Interviewer: The target is a PBP domain-containing protein from Pseudomonadota, possibly a single domain of it.

Target sequence: MRIFLTFWVFFTLAFADSAFARTVYVIANPSIQVSKLTQDELEKIYLLRQPYWPDGRAIVPVNREASSDLREFFSNLVLKQSMRSLSNYWDQMHFRGKSPPVVQGSNESVIAFVRKIPGAIGYVEELANLDGVKVMAELP

Starting minibinder: EEEEEEEEEEQFLEQAKSVAQFVLSEYRENNGSGDGVIDFFEIYDLAKDFISPDASDEERQRLLVAILRIVAQILEEEQQ

Structure prediction before any mutation:
């Protein structure tokens, strides 16, 4: 009679959905009377196809800097375009007198700009110190 | 119609105005309010960080000129 000793260590792989669910917060100046934005609306805003809030105030979109992983994430998800494709888009818009969205190089500087500028919208990946801005979307 | 061209120009100017307002706010944090001499070199330094490094030199110059012009206009209006 033979007995096999089976030592089986079950590692519970907590597959936390922690491919680290990235949460990106779209923020806007608190004076803006829109509570939520869809990805379709964000696309139109950042491609300058929707230039005004419903109350007639000009929209001022803020991008992160060109080397930002956050900007690449936002562009792929919301704009569905590569950074190279967007560069070509902005070259064409230049001849129409449009300027690409201005840039800021940190979450803190985006928050500061959005807090102060009445038509501003931006995106950040930190929730800290969001007093004085309105969260319009959580992405994805 | 001519409305599309006006909206495009207005959108550009509203971006430039927004940067100008923010830059002037930062300038005043650095220098205090109300002195009679404006250092536009410092205003230029603050403004250039808003401009995408991937933009052409022409696009950067156009936006920078617009920002500086608007800062001057804001300062004139505030002296009323």
């Amino acid at each position: 009679m033979r007995i096999f000793l089976t030592f089986w260590v079950f590692f519970t792989l907590a597959f936390a959905d922690s491919a680290f669910a990235r949460t990106v917060y779209v923020i806007a100046n608190p004076s803006i009377q829109v509570s939520k934005l869809t990805q379709d609306e964000l696309e139109k805003i950042y491609l300058l196809r929707q230039p005004y809030w419903p109350d007639g105030r000009a929209i001022v979109p803020v991008n992160r800097e060109a080397s930002s992983d956050l900007r690449e994430f936002f562009s792929n998800l919301v704009l569905k375009q590569s950074m190279r494709s967007l560069s070509n888009y902005w070259d064409q818009m230049h001849f129409r007198g449009k300027s690409p969205p201005v840039v800021q190089g940190s979450n803190e500087s985006v928050i500061a700009f959005v807090r102060k500028i009445p038509g501003a919208i931006g995106y950040v990946e930190e929730l800290a110190n969001l007093d004085g801005v309105k969260v319009m979307a959580e992405l994805p | 119609e001519e409305e599309e061209e006006e909206e495009e120009e207005e959108q550009f100017l509203e971006q430039a105005k927004s940067v100008a307002q923010f830059v002037l706010s930062e300038y005043r944090e650095n220098n205090g309010s109300g002195d009679g001499v404006i250092d536009f070199f410092e205003i230029y330094d603050l403004a250039k960080d808003f401009i995408s490094p991937d933009a052409s030199d022409e696009e950067r110059q156009r936006l920078l000129v617009a920002i500086l012009r608007i800062v001057a206009q804001i300062l004139e209006e505030e002296q009323q």

All structures and binding effects here are a model's predictions, not measurements. What does the mutant S18F/I51W/E58N do?

Designer: It is a far poorer predicted binder than the start, with no reliable placement on the target. In the starting binder, Ser18 rests on the target's Val60, Ile51 grazes its Val103, and Glu58 lies against its His94. The two new aromatic rings may crowd the interface, but the three mutations can't be judged separately.

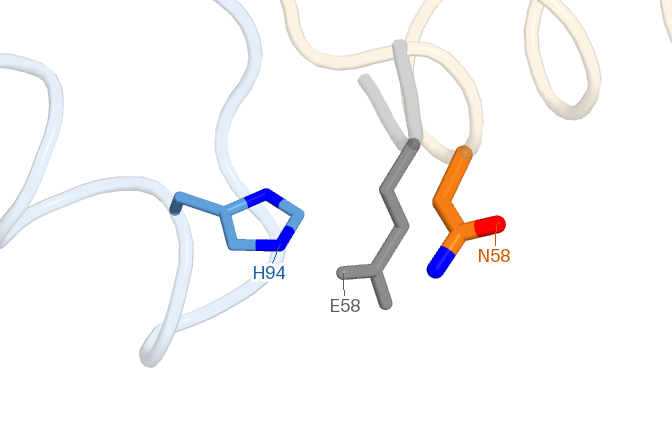
E58N near the target's His94, laid onto the earlier pose, with the old side chain gray, the new one orange and target residues blue. Dashes in these pictures mark polar contacts in a single prediction; some don't hold up in repeat predictions, and the text doesn't count them.

Interviewer: What about Q11E?

Designer: That mutant is also a far poorer predicted binder, and its position is uncertain. The binder's Gln11, in helix 1, only brushes the target's Leu48, Pro51, Lys98 and Ser99. Glutamate is similar in size, so its charge or the loss of a hydrogen-bond donor may be responsible, though such light contacts don't settle it.

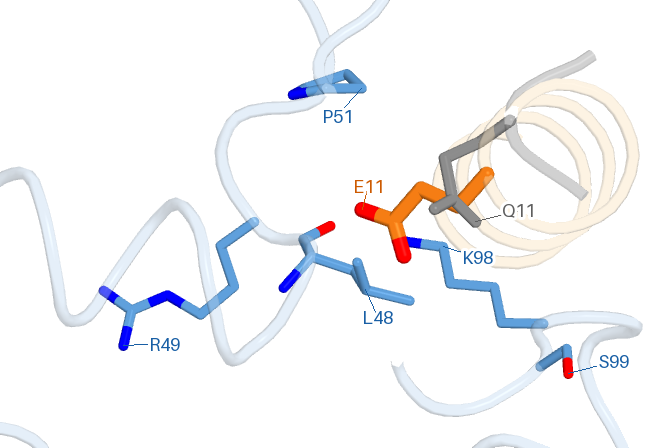
Q11E laid onto the earlier pose, near the target's Leu48, Arg49, Pro51, Lys98 and Ser99.

Interviewer: And V19E/F50M?

Designer: The result is a much poorer predicted binder with no dependable pose. Both original residues lie against the target's Val102, and the binder's Phe50, in helix 2, also reaches the target's Gln104 and Phe113 and forms a backbone hydrogen bond with its Val103. A charge beside Val102 could be costly, but neither mutation is isolated.

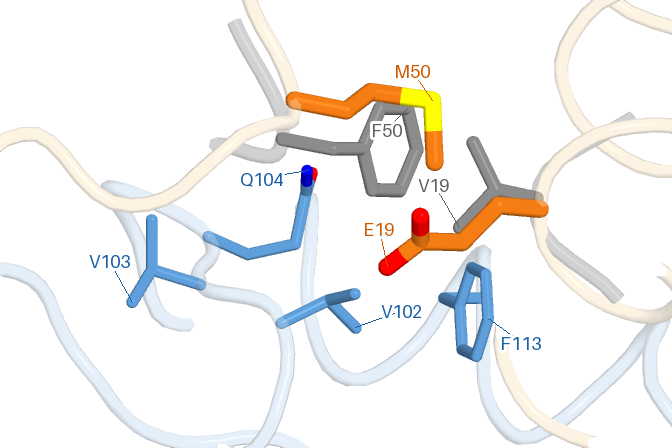
F50M and V19E laid onto the earlier pose, near the target's Val102, Val103, Gln104 and Phe113.

Interviewer: How does F22A/D49S/E59M fare?

Designer: It is a far poorer predicted binder, again without a clear pose. The binder's Phe22 covered the target's Ala112, Phe113, Lys116 and Ile117, a largely nonpolar patch that alanine is probably too small to fill. The binder's Asp49 had little contact, while its Glu59 hydrogen-bonded to the target's His94, so that change may contribute too.

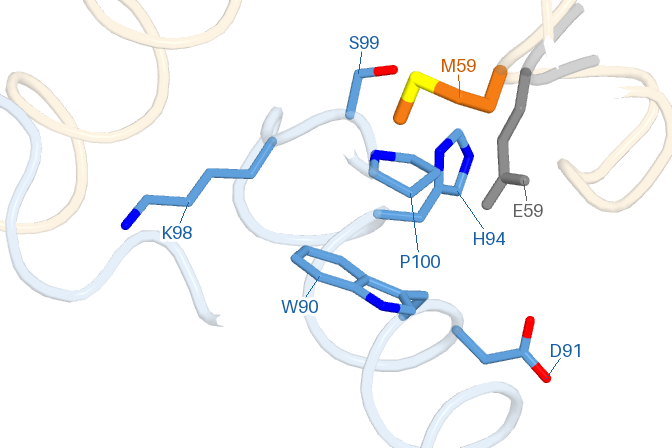
E59M laid onto the earlier pose, near the target's Trp90, His94 and Lys98 to Pro100.

Interviewer: What happens with E10A/F50L?

Designer: We get a poorer predicted binder, whose placement is unresolved. Alanine can't make the hydrogen bond from the binder's Glu10 to the target's Tyr52, and leucine replaces the ring that lay on the target's Val102, Gln104 and Phe113. Either could matter.

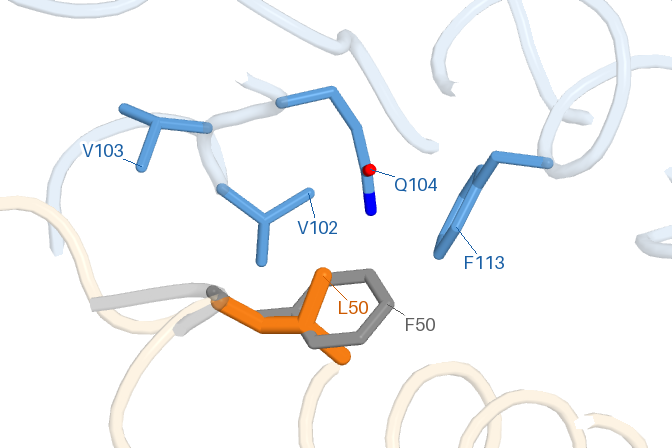
F50L beside the target's Val102, Val103, Gln104 and Phe113.

Interviewer: What does A55K do?

Designer: It makes a far poorer predicted binder, with no trustworthy pose. The binder's Ala55 sits in a loop and has no consistent target contact in the starting design, so the contacts don't explain the drop.

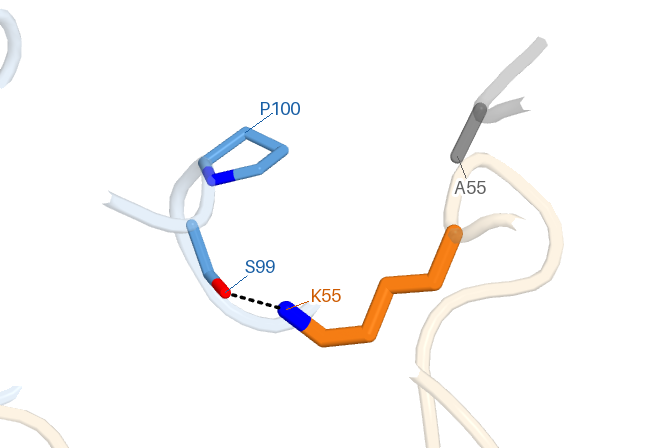
A55K near the target's Ser99 and Pro100.

Interviewer: And E8N/S18A/E59L?

Designer: This mutant is a far better predicted binder and becomes the current lead. The binder's Glu8 simply leaned on the target's Lys98. Asn8, whose amide can both donate and accept, hydrogen-bonds to that lysine and to the target's Arg96 backbone, and lies against its Gly97. The binder's Ala18 stays on the target's Val60, a suitable partner for a methyl group.

In helix 3, the binder's Leu59 settles on the target's Ser99, while the binder's Ser56 takes over the hydrogen bond to the target's His94. The binder's Val19 loses touch with the target's Val102. The gain belongs to the three mutations together.

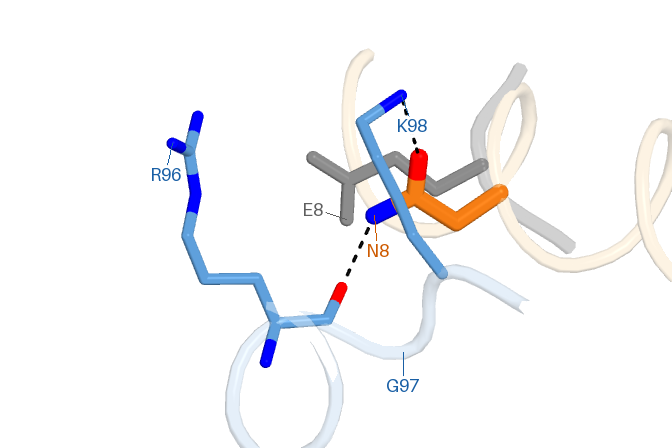
E8N beside the target's Arg96, Gly97 and Lys98.

Interviewer: How does F12A/A18V/L59E compare with that lead?

Designer: It is a much poorer predicted binder and can't be placed reliably. The binder's Phe12 only skimmed the target's Ser99, though it may support the binder's own fold. Valine adds bulk where Ala18 met the target's Val60, and glutamate restores a charge where Leu59 met its Ser99. Any of these could be the cause.

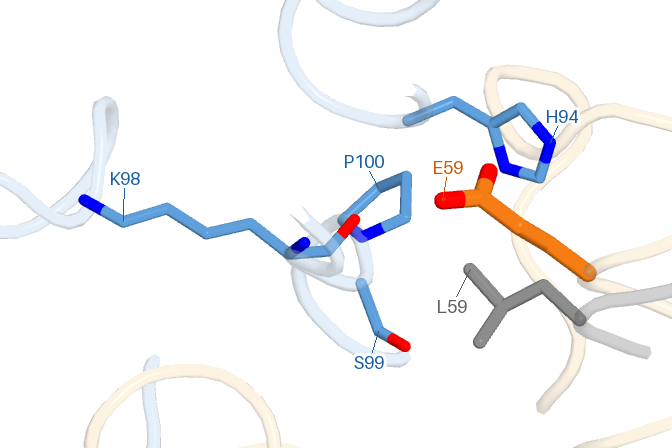
L59E near the target's His94, Lys98, Ser99 and Pro100.

Interviewer: What about F50Q?

Designer: It is a better predicted binder, so it joins the current lead. The binder's Gln50 gives up the ring's contacts with the target's Val102 and Phe113, but keeps the backbone bond to its Val103, still lies against its Gln104 and now hydrogen-bonds to it. The binder's Val19 also returns to the target's Val102. I infer that a polar partner suits Gln104, something neither methionine nor leucine offered.

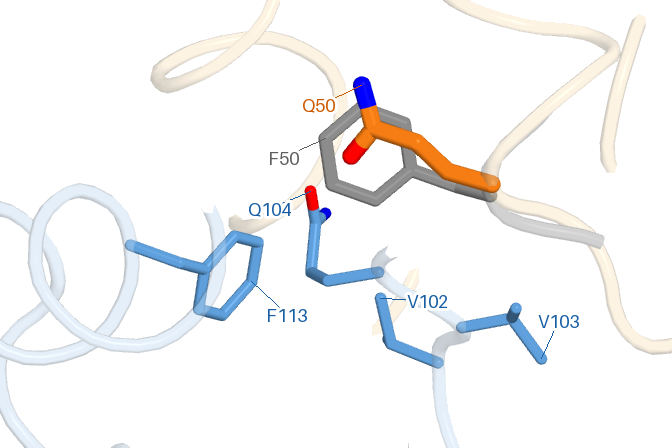
F50Q beside the target's Val102, Val103, Gln104 and Phe113.

Interviewer: And A55K on this background?

Designer: The mutant is a far poorer predicted binder. The binder's Ala55 now rests on the target's Pro100, and lysine does too. However, the binder's Gln50 loses its backbone bond to the target's Val103 and its packing on Gln104, and the binder's Glu7 leaves the target's Pro51. A new contact from the binder's Ser52 to the target's Val103 suggests that the longer side chain shifts the loop.

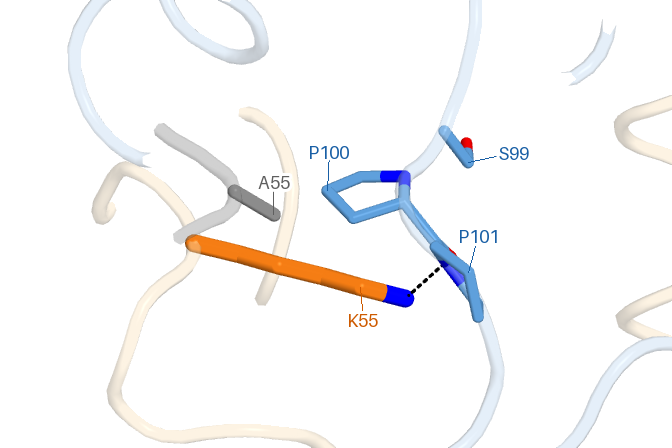
A55K beside the target's Ser99, Pro100 and Pro101.

Interviewer: What does Q15Y/D35G give?

Designer: A far poorer predicted binder. The binder's Gln15, in helix 1, hydrogen-bonds to the target's Pro100 backbone and touches its Val102. Tyrosine lies on the target's Ser99 and Val102 but lacks that bond. The binder's loop position 35 stays clear of the target, although glycine could loosen the fold, so the blame can't be assigned.

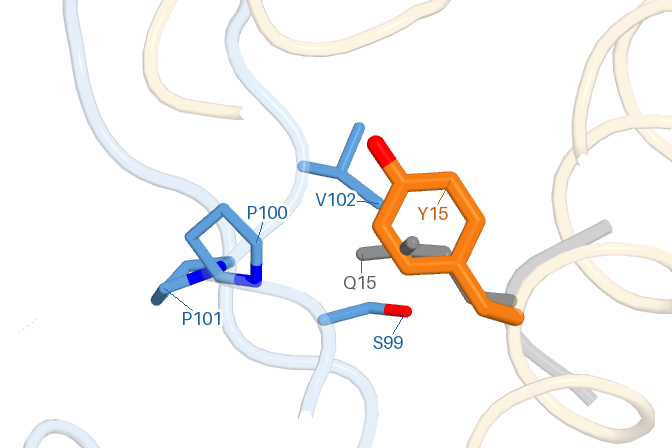
Q15Y beside the target's Ser99 to Val102.

Interviewer: And Q15Y/D54L?

Designer: This pair yields a much poorer predicted binder, with no settled pose. Besides replacing Gln15, it removes the binder's Asp54, a loop residue that forms a salt bridge with the target's Arg71 and rests on its Trp90 and Pro100. Leucine can't pair with arginine, which plausibly contributes.

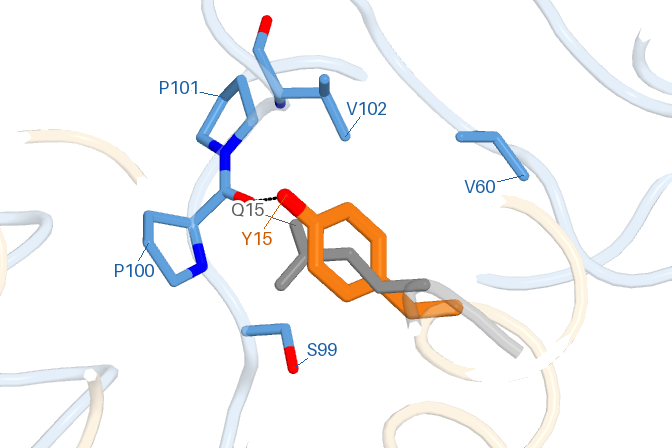
Q15Y near the target's Val60 and Ser99 to Val102.

Interviewer: How about E10R/Q15Y/S56N?

Designer: It is a roughly equal predicted binder, and the current lead stays. The binder's Arg10 hardly reaches the target's Tyr52, but the binder's Glu7 picks up the hydrogen bond to it while leaving the target's Pro51. The binder's Tyr15 spreads over the target's Ser99, Pro101 and Val102, its Asn56 keeps the bond to the target's His94, and its Gln11 gains one to the target's Lys98. So tyrosine at 15 can be tolerated, perhaps because other contacts compensate.

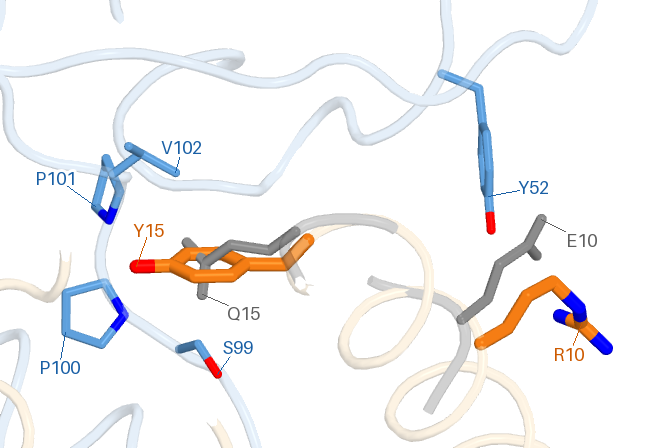
Q15Y and E10R near the target's Tyr52 and Ser99 to Val102.

Interviewer: What happens with E7M/S56G?

Designer: As a predicted binder it is about level with the current lead, which is kept. The binder's Glu7 lay on the target's Pro51 and Tyr52, and its Ser56 hydrogen-bonded to the target's His94. Neither replacement holds a lasting contact, which suggests that these interactions are dispensable here.

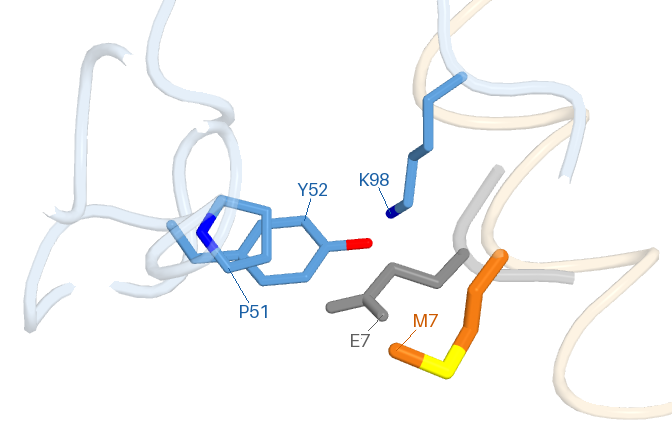
E7M near the target's Pro51, Tyr52 and Lys98.

Interviewer: And Q21I/L75I?

Designer: That is a better predicted binder, and both mutations enter the current lead. The binder's Gln21 scarcely met the target's Ile117, whereas Ile21 nestles against both Ile117 and Lys116. The binder's Ala18 now reaches the target's Ile117 as its Phe22 lets go, and its Ser25 and Glu29 lose their polar bonds to the target's Lys116. Nonpolar packing seems to outweigh those losses. The binder's position 75, in helix 3, makes no regular target contact, but an indirect contribution can't be excluded.

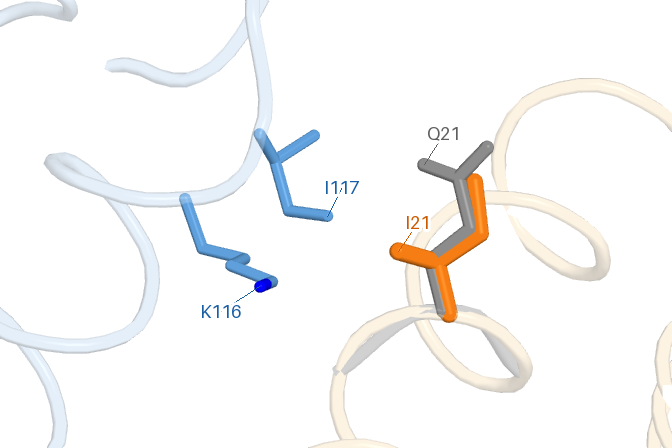
Q21I beside the target's Lys116 and Ile117.

Interviewer: What does Q15Y/D54L/A55K do?

Designer: It is a far poorer predicted binder. The binder's Tyr15 again lacks the bond to the target's Pro100 backbone, and its Leu54 loses the salt bridge to the target's Arg71 and the contact with Trp90. Packing also disappears from the binder's Asn8, Ala18 and Val19 to the target's Lys98, Ile117 and Val102, respectively. The binder's Lys55 gains a hydrogen bond to the target's Ser87 and a salt bridge to its Asp91, and the binder's Gln11 and Ser25 add hydrogen bonds, but these apparently don't make up the difference.

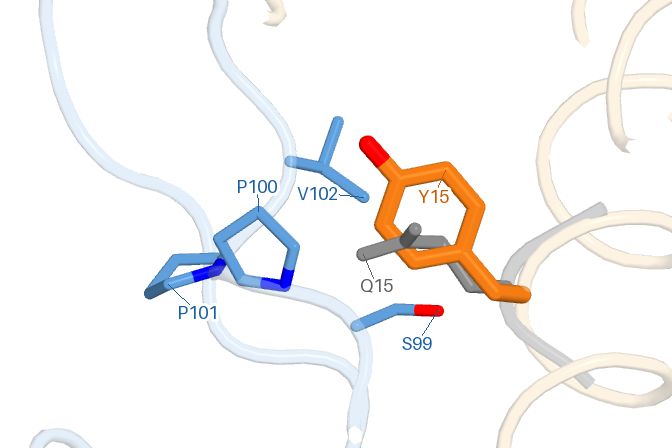
Q15Y beside the target's Ser99, Pro100, Pro101 and Val102.

Interviewer: And A55K alone on the current lead?

Designer: Once more, a far poorer predicted binder. The binder's Lys55 touches the target's Trp90 as well as Pro100. Yet the binder's Glu7 and Asn8 lose their polar bonds to the target's Lys98, and its Ala18 leaves the target's Ile117, even as its Phe22, Ser25 and Glu29 recover their earlier contacts. Lysine's length or charge may unsettle the whole fit.

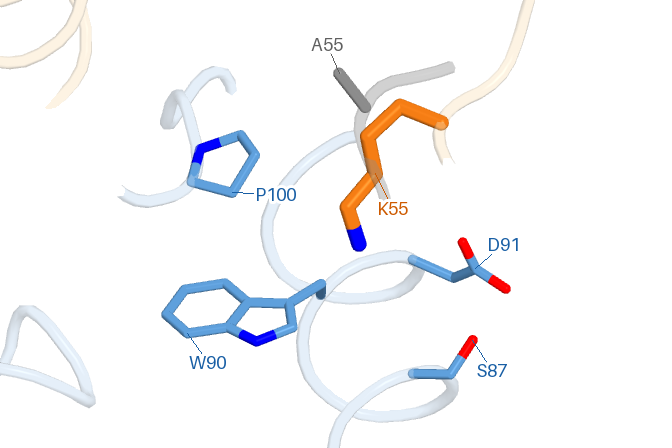
A55K near the target's Ser87, Trp90, Asp91 and Pro100.

Interviewer: Which design comes out best overall?

Designer: The one carrying E8N/S18A/Q21I/F50Q/E59L/L75I. It is a far better predicted binder than the start, with a confidently modelled interface.

Final sequence: EEEEEEENEEQFLEQAKAVAIFVLSEYRENNGSGDGVIDFFEIYDLAKDQISPDASDELRQRLLVAILRIVAQIIEEEQQ

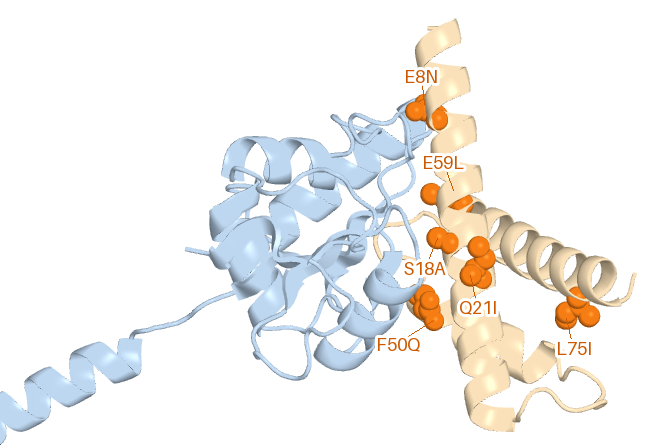
The final complex, with the target pale blue, the binder pale orange and side chains that differ from the start as orange spheres.

Interviewer: What does this target want from a binder?

Designer: The predictions favor a helix 1 with polar side chains at one end and nonpolar ones further along. The binder's Asn8, Gln11 and Gln15 hydrogen-bond to the backbone of the target's loop from Arg96 to Pro100. Then its small Ala18, branched Val19 and Ile21, and aromatic Phe22 cover the target's Val60, Val102, Phe113 and Ile117.

Further along the binder, they favor glutamine at 50 for the target's Val103 backbone and Gln104, an acid at 54 for its Arg71, alanine at 55 against its Pro100, and leucine at 59 on its Ser99. Binder positions 7 and 56 look more forgiving.

The clearest mutations to avoid are A55K and Q11E, each harmful to predicted binding on its own. Enlarging the binder's residue 18, putting a charge at 19, shrinking 22 or removing the acid at 54 also looks risky, though those changes only appear in combinations.